Target, a restriction endonuclease type IV Mrr domain-containing protein: MFPIKSVSDLEKISAAVKWQYFEKLTAFIFEENGFDAKQNVIVKDEHYKRQFDVIAKRFDATWLVECKKWKSRKQRAGAMKSAAAKHLERCALYETVAKPGRIMPLIVTLIEEEVVQHDGIFIVPVTKLNWFVNNFESFE

Starting design, a 68-residue minibinder: NEEEEEEKEVEKLVKEYKKQFKEFKAQMGSSDLEFLYYLQIDYLIQEGVNKKVTLRVAQRLQAFLKEI

In silico complex, binder last:
């Protein structure tokens, strides 16, 4: 980790970070819990195509994961609700195409958000994801 | 004033991120803390957080990570 002394050092961080690193970290946490996790999965039927950031499978459960960071703090609650609705659409397509056993729709965020659940989708920060995976049955 | 508001934001962010680093380390170990740090600082940059605030947060969190 190089020392941070000036604004130009912040720009070096931003230039080096790729968004798929967040998806990779998310998938890693699932793998450490015994899941078979895949990133950037494309699911399509005759009419629609959707991409999932992470799909993680363990036993009969399939976790359908959207990795989100929101750009504006002022509009974040509305953005979270919109993201949950879009993710429900993705999960509905997945169910029709793959016909899984049990699904667990999830949104994983980089930071803790004010909204923790919307339309049956939990919104969980990555720093609490391991705990959530090990305790999620308490929320069903 | 502006300087007081900037310091309040720095303290708020530092406090929250320290909590998150402790939680993450306790569950997943130390190996990915640097990676999480870079993701979180990049998030502040992309959100357009005041650069002076972001710099101070980055410096304080880097010092914290060396301690734990």

The site ran from the target's N-terminal residues, across a hydrophobic helical surface including Ile13, Tyr21, Phe22 and Leu25, to loops bearing Leu110 and Thr127. Three binder helices faced it, with positions 32 to 47 on the second. All structures and binding effects here came from prediction, not laboratory tests. Each step mutated the parent sequence, the best binder design so far.

## Step 1

Phe24Leu changed a ring resting on target Thr127, and Glu47Leu a residue hydrogen-bonded to target Ser72's backbone. The pair was predicted to make the binder less potent than the parent sequence, and was dropped. Leu24 found no steady partner and Leu47 only grazed target Arg73, so either lost contact could have mattered.

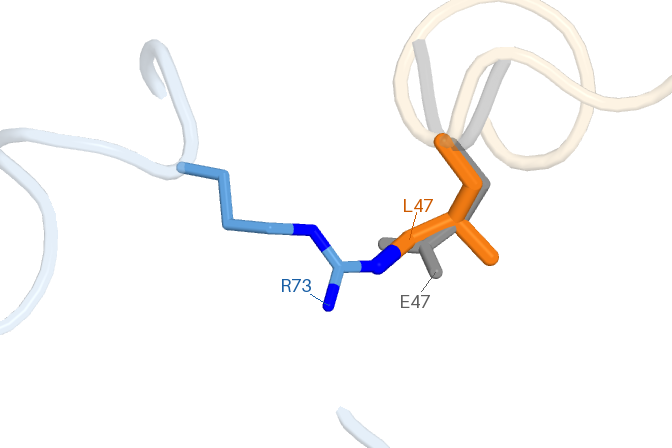
Glu47Leu near target Arg73, old binder overlaid on the new pose, with the old side chain gray, the new orange and target residues blue. Here and below, any dashes link polar atoms that lie close in one sampled model; a bond that most other predictions lack is treated as absent in the text.

## Step 2

Gln40Ile replaced a residue with no steady contact, and Leu65Met one lying against target Met1. The model rated this a likely improvement, and both mutations entered the parent sequence. Met65 kept the Met1 contact, while Ile40 reached target Leu110. Pairing two aliphatic side chains plausibly helped, though neither mutation was tested alone.

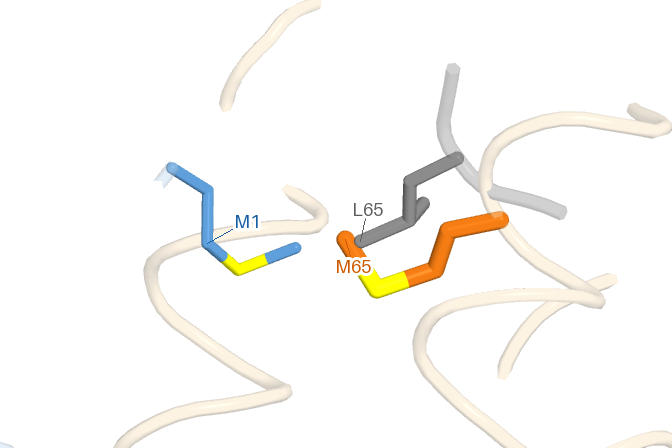
Leu65Met beside target Met1.

## Step 3

Gln20Lys altered a residue brushing target Leu110, Ile111 and Thr127; Asp42Phe replaced one that hydrogen-bonded to target Ser14 and touched Val17. The predicted interaction was far weaker than the parent's, and the pair was discarded. No reliable binding arrangement emerged, so contacts could not explain the loss.

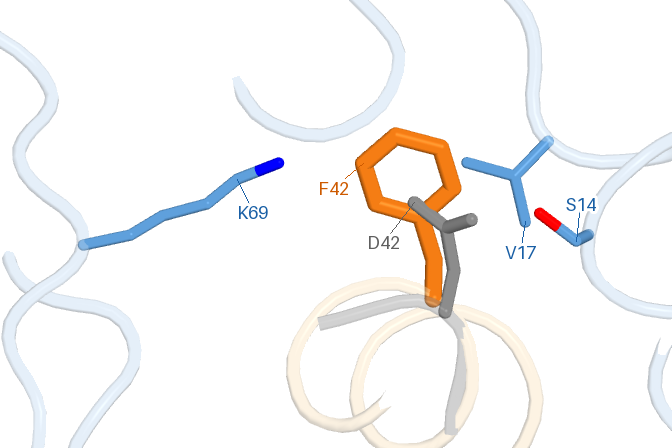
Asp42Phe overlaid on the earlier design's pose, with target Ser14, Val17 and Lys69.

## Step 4

Phe35Ser and Leu39Lys changed residues that both lay against target Tyr21 and Leu25, with Leu39 also reaching Phe22 and Leu110. The takeaway was that predicted binding deteriorated sharply, and the parent stayed. The model could not place this variant with confidence. A small polar group and a charge probably suited this oily patch poorly.

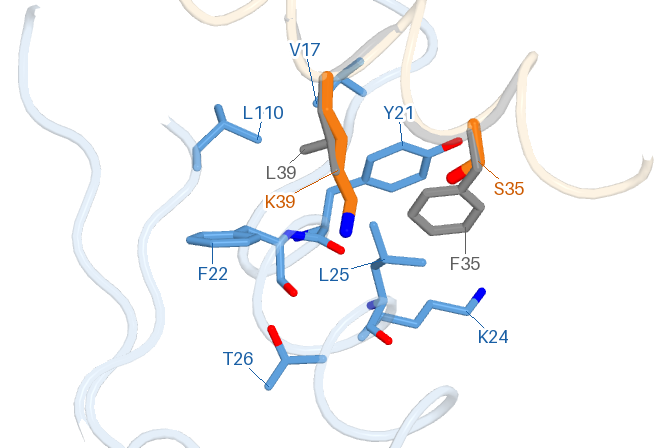
Leu39Lys and Phe35Ser overlaid on the earlier design's pose, around target Tyr21, Phe22, Leu25 and Leu110.

## Step 5

Glu23Asp shortened a side chain touching target Lys128, and Leu36Ile reshaped one skimming target Leu110, Val126 and Thr127. The parent was expected to remain the better binder, and was kept. Asp23 had no steady partner, perhaps for lack of reach. Ile36 met target Leu25, but binder Leu39 lost that contact, suggesting a trade rather than a gain.

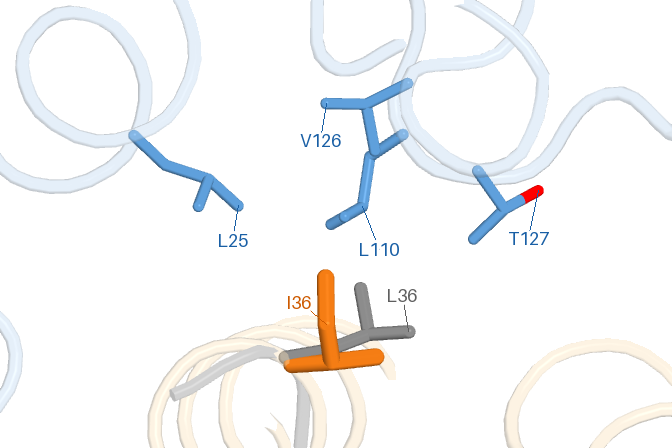
Leu36Ile among target Leu25, Leu110, Val126 and Thr127.

## Step 6

Leu39Val trimmed the residue spanning target Tyr21, Phe22, Leu25 and Leu110, while Glu47Gln neutralized one against target Lys71. Modelled recognition of the target was much poorer, and neither was retained. Val39 no longer reached Leu25, and Gln47 barely met the Lys71 loop. Looser packing or the lost charge may have been responsible.

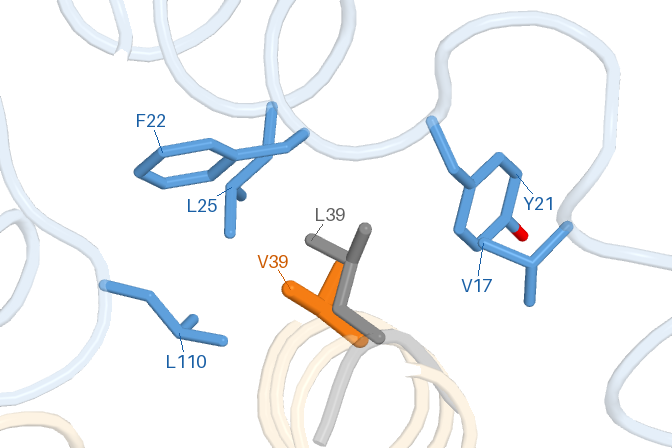
Leu39Val facing target Tyr21, Phe22, Leu25 and Leu110.

## Step 7

Gln20Tyr enlarged the light contact near target Ile111 and Thr127. Gln62Phe replaced an amide hydrogen-bonded to the backbone of target Phe2 and Ile4. The binder was predicted to become far less potent, so the parent stood. Tyr20 settled against Ile111 and Thr127, but Phe62 touched only target Met1. A phenyl ring cannot replace those hydrogen bonds, a likely cost.

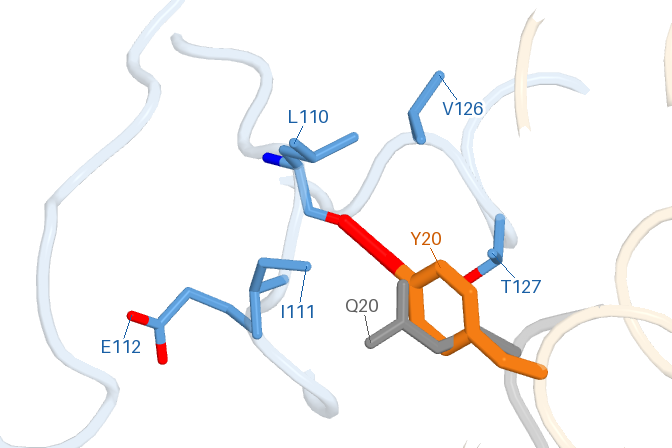
Gln20Tyr near target Ile111 and Thr127.

## Step 8

Tyr17Lys changed a residue grazing target Ile111, and Phe35Thr the ring against target Tyr21, Lys24 and Leu25. This was computed to be a setback and was set aside. Lys17 made no steady contact, and Thr35 scarcely reached Tyr21. Threonine was probably too small to cover the patch.

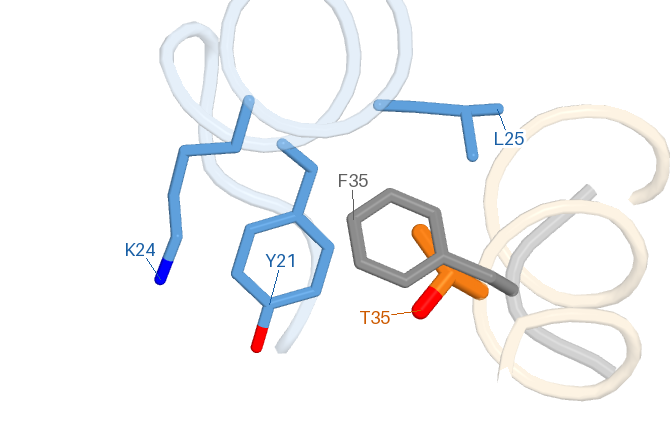
Phe35Thr opposite target Tyr21, Lys24 and Leu25.

## Step 9

Phe35Lys swapped the same ring for a charged chain, while Tyr37Ala removed a ring resting on target Met1. The modelled interaction was weaker than the parent's, and both were dropped. Lys35 still lay against target Tyr21 and Leu25, but Ala37 hardly touched Met1. Lysine's methylenes may have only partly stood in for a ring.

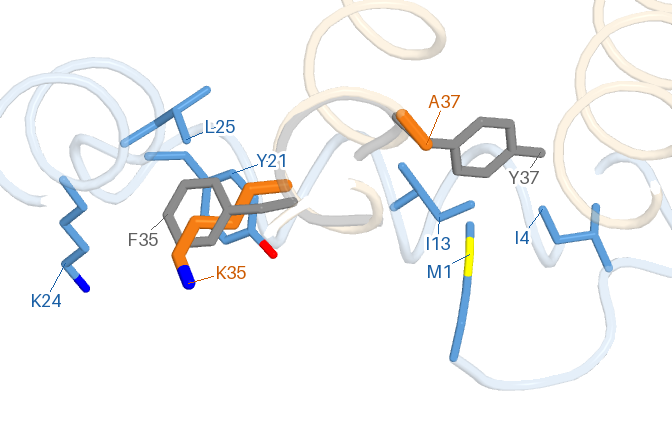
Phe35Lys and Tyr37Ala with target Met1, Tyr21 and Leu25.

## Step 10

Glu9Asp altered a residue without steady contacts, and Leu36Ser one lightly touching target Leu110, Val126 and Thr127. Predicted binding fell steeply, leaving the parent in place. Asp9 remained uninvolved, Ser36 just brushed target Leu25, and binder Leu39 lost Leu25. Leu36 may have supported neighboring packing, although the contacts hardly explained so large a drop.

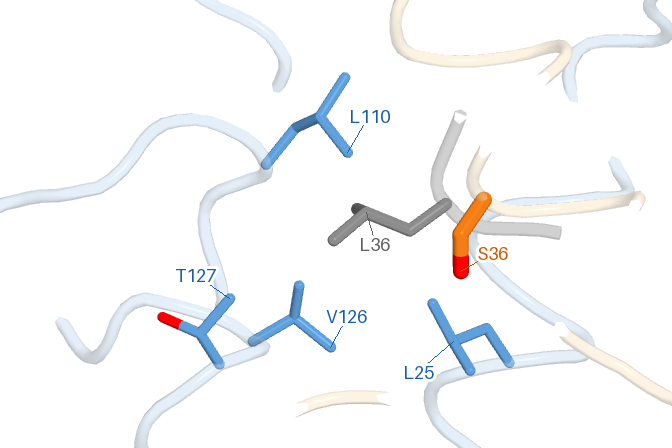
Leu36Ser near target Leu25, Leu110, Val126 and Thr127.

## Step 11

Gln46Thr shortened a residue hydrogen-bonded to target Ser14, and Gln62Phe again replaced the partner of the target's Phe2 and Ile4 backbone. The parent was predicted to bind far better and was retained. Thr46 lost steady contact, while Phe62 lay along target Met1, Phe2 and Pro3. As in step 7, nonpolar contact apparently could not repay lost hydrogen bonds.

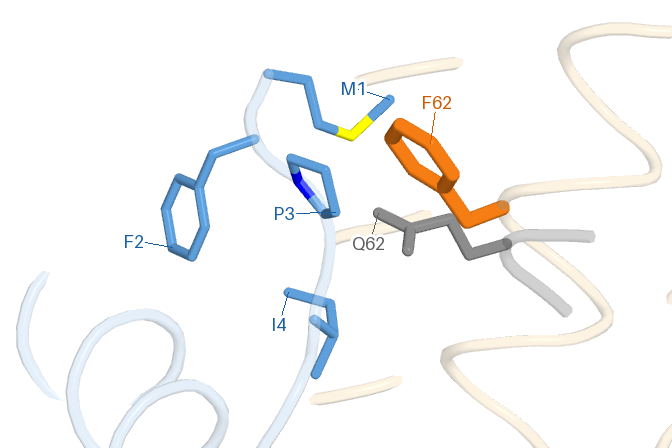
Gln62Phe along target Met1, Phe2, Pro3 and Ile4.

## Step 12

Asp32Glu lengthened a residue touching target Phe28, and Asp42Phe replaced the acid contacting target Ser14 and Val17. Predicted recognition was better, and both joined the parent sequence. Binder Glu32 stayed on Phe28. Phe42 gave up the Ser14 hydrogen bond but spread over target Ser14, Val17, Lys18 and Trp19, which binder Tyr43 now touched too. The broader nonpolar contact plausibly helped. This cast suspicion on Gln20Lys in step 3, although that variant also lacked Asp32Glu.

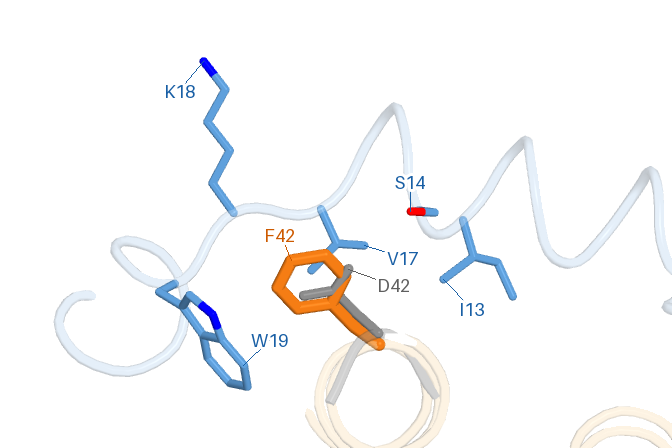
Asp42Phe against target Ser14, Val17, Lys18 and Trp19.

## Step 13

Phe35Lys and Tyr37Leu replaced rings lying on target Tyr21 and Leu25, and on target Met1, respectively. The binder was expected to be much less potent than the new parent, so neither was kept. Lys35 held only Tyr21, and Leu37 left Met1 to graze target Ile4. As in step 9, removing both rings probably thinned the packing.

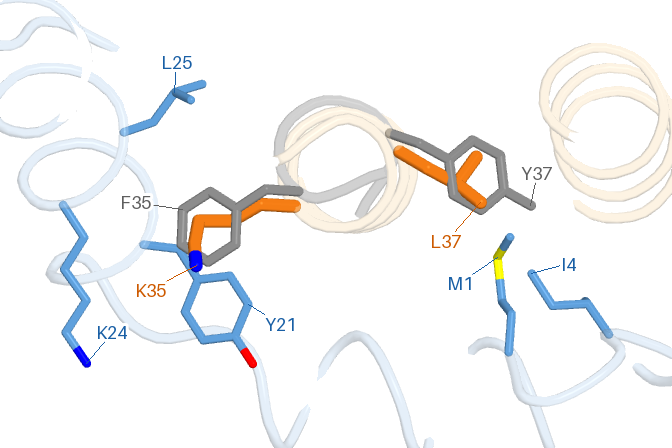
Phe35Lys and Tyr37Leu with target Met1, Ile4, Tyr21 and Leu25.

## Step 14

Tyr43Phe took the hydroxyl from a ring against target Trp19, Arg73 and Ile111, and Glu47Lys reversed a charge beside target Lys71. The model marked a major setback, and the pair was discarded. The binder shifted, bringing Phe43 to target Phe28 and Glu32, and Lys47 to the edge of target Asn130. Repulsion from the basic Lys71 loop may have contributed.

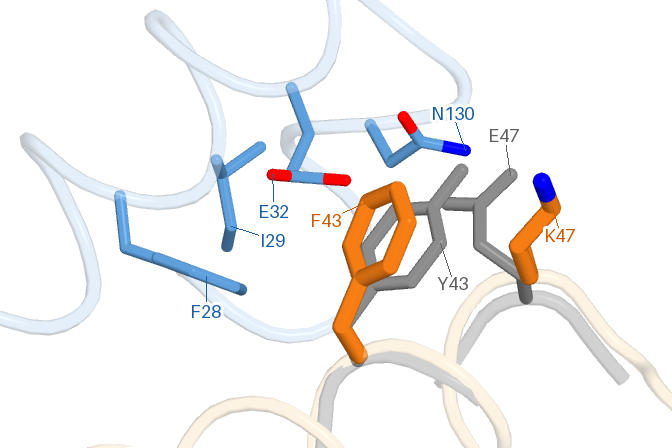
Tyr43Phe and Glu47Lys, old binder overlaid on the new pose, with target Phe28, Glu32 and Asn130.

## Step 15

Tyr37Leu changed the ring on target Met1, and Tyr43Phe the ring on target Trp19, Arg73 and Ile111. The computed interaction was far weaker than the parent's, and both were dropped. Leu37 kept Met1, while Phe43 traded Trp19 and Arg73 for target Trp70 and Leu110. The hydroxyl may have helped orient the ring, but its effect was not isolated.

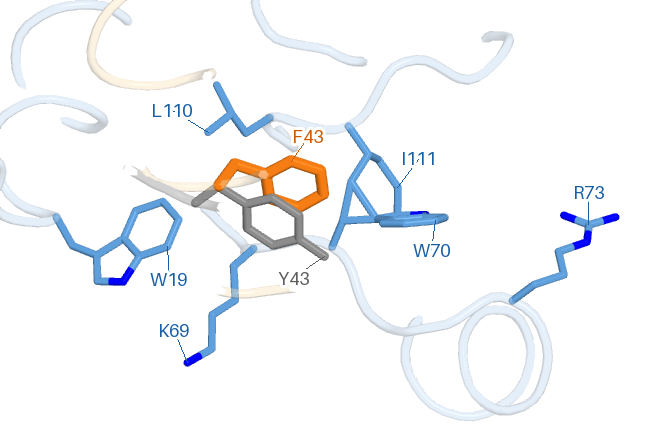
Tyr43Phe among target Trp19, Trp70, Arg73, Leu110 and Ile111.

## Step 16

Gln20Lys changed a residue against target Glu113 and Thr127, and Glu47Lys the acid beside target Lys71. Predicted binding deteriorated greatly, and the parent was kept. The binder shifted, with Lys20 forming a salt bridge to target Glu32 and Lys47 barely reaching target Asn130. Both shifted poses carried Lys47, again suggesting charge repulsion.

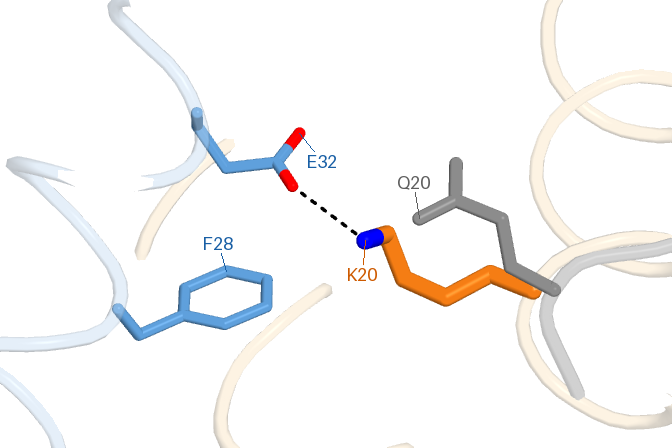
Gln20Lys, old binder overlaid on the new pose, near target Phe28 and Glu32.

## What the target wants

The best design came from step 12 and carried Asp32Glu, Gln40Ile, Asp42Phe and Leu65Met. Its modelled interface was confident, and it was predicted to bind far better than the starting design.

Final sequence: NEEEEEEKEVEKLVKEYKKQFKEFKAQMGSSELEFLYYLIIFYLIQEGVNKKVTLRVAQRLQAFMKEI

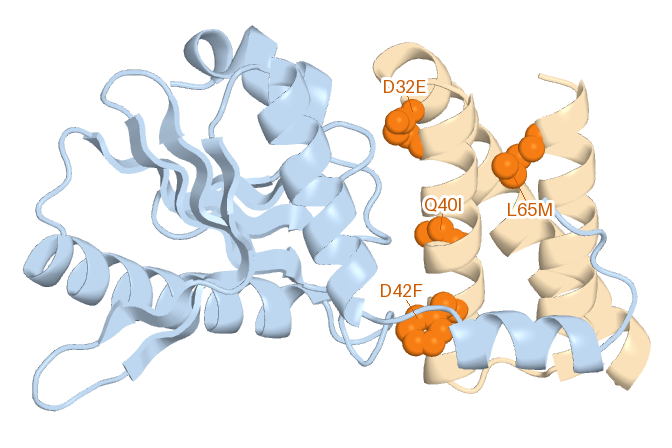
The final complex, target pale blue and binder pale orange, with side chains that differ from the start as orange spheres.

The predictions favored a largely hydrophobic second helix on the binder: Phe35 and Leu39 over target Tyr21 and Leu25, Leu36 alongside, Ile40 on target Leu110, and aromatic Phe42 and Tyr43 by target Trp19. Binder Tyr37 and Met65 covered target Met1, and Phe24 touched target Thr127.

Around that core, the favored design kept polar residues: binder Gln62 hydrogen-bonded to the target's N-terminal backbone, Gln20 stayed neutral, and Glu47 faced target Lys71.

Since mutations came in pairs, these individual preferences remained inferences. The predictions argued against small or charged residues at binder positions 35 and 39, serine at 36, losing either tyrosine at 37 or 43, phenylalanine at 62, and lysine at 20 or 47.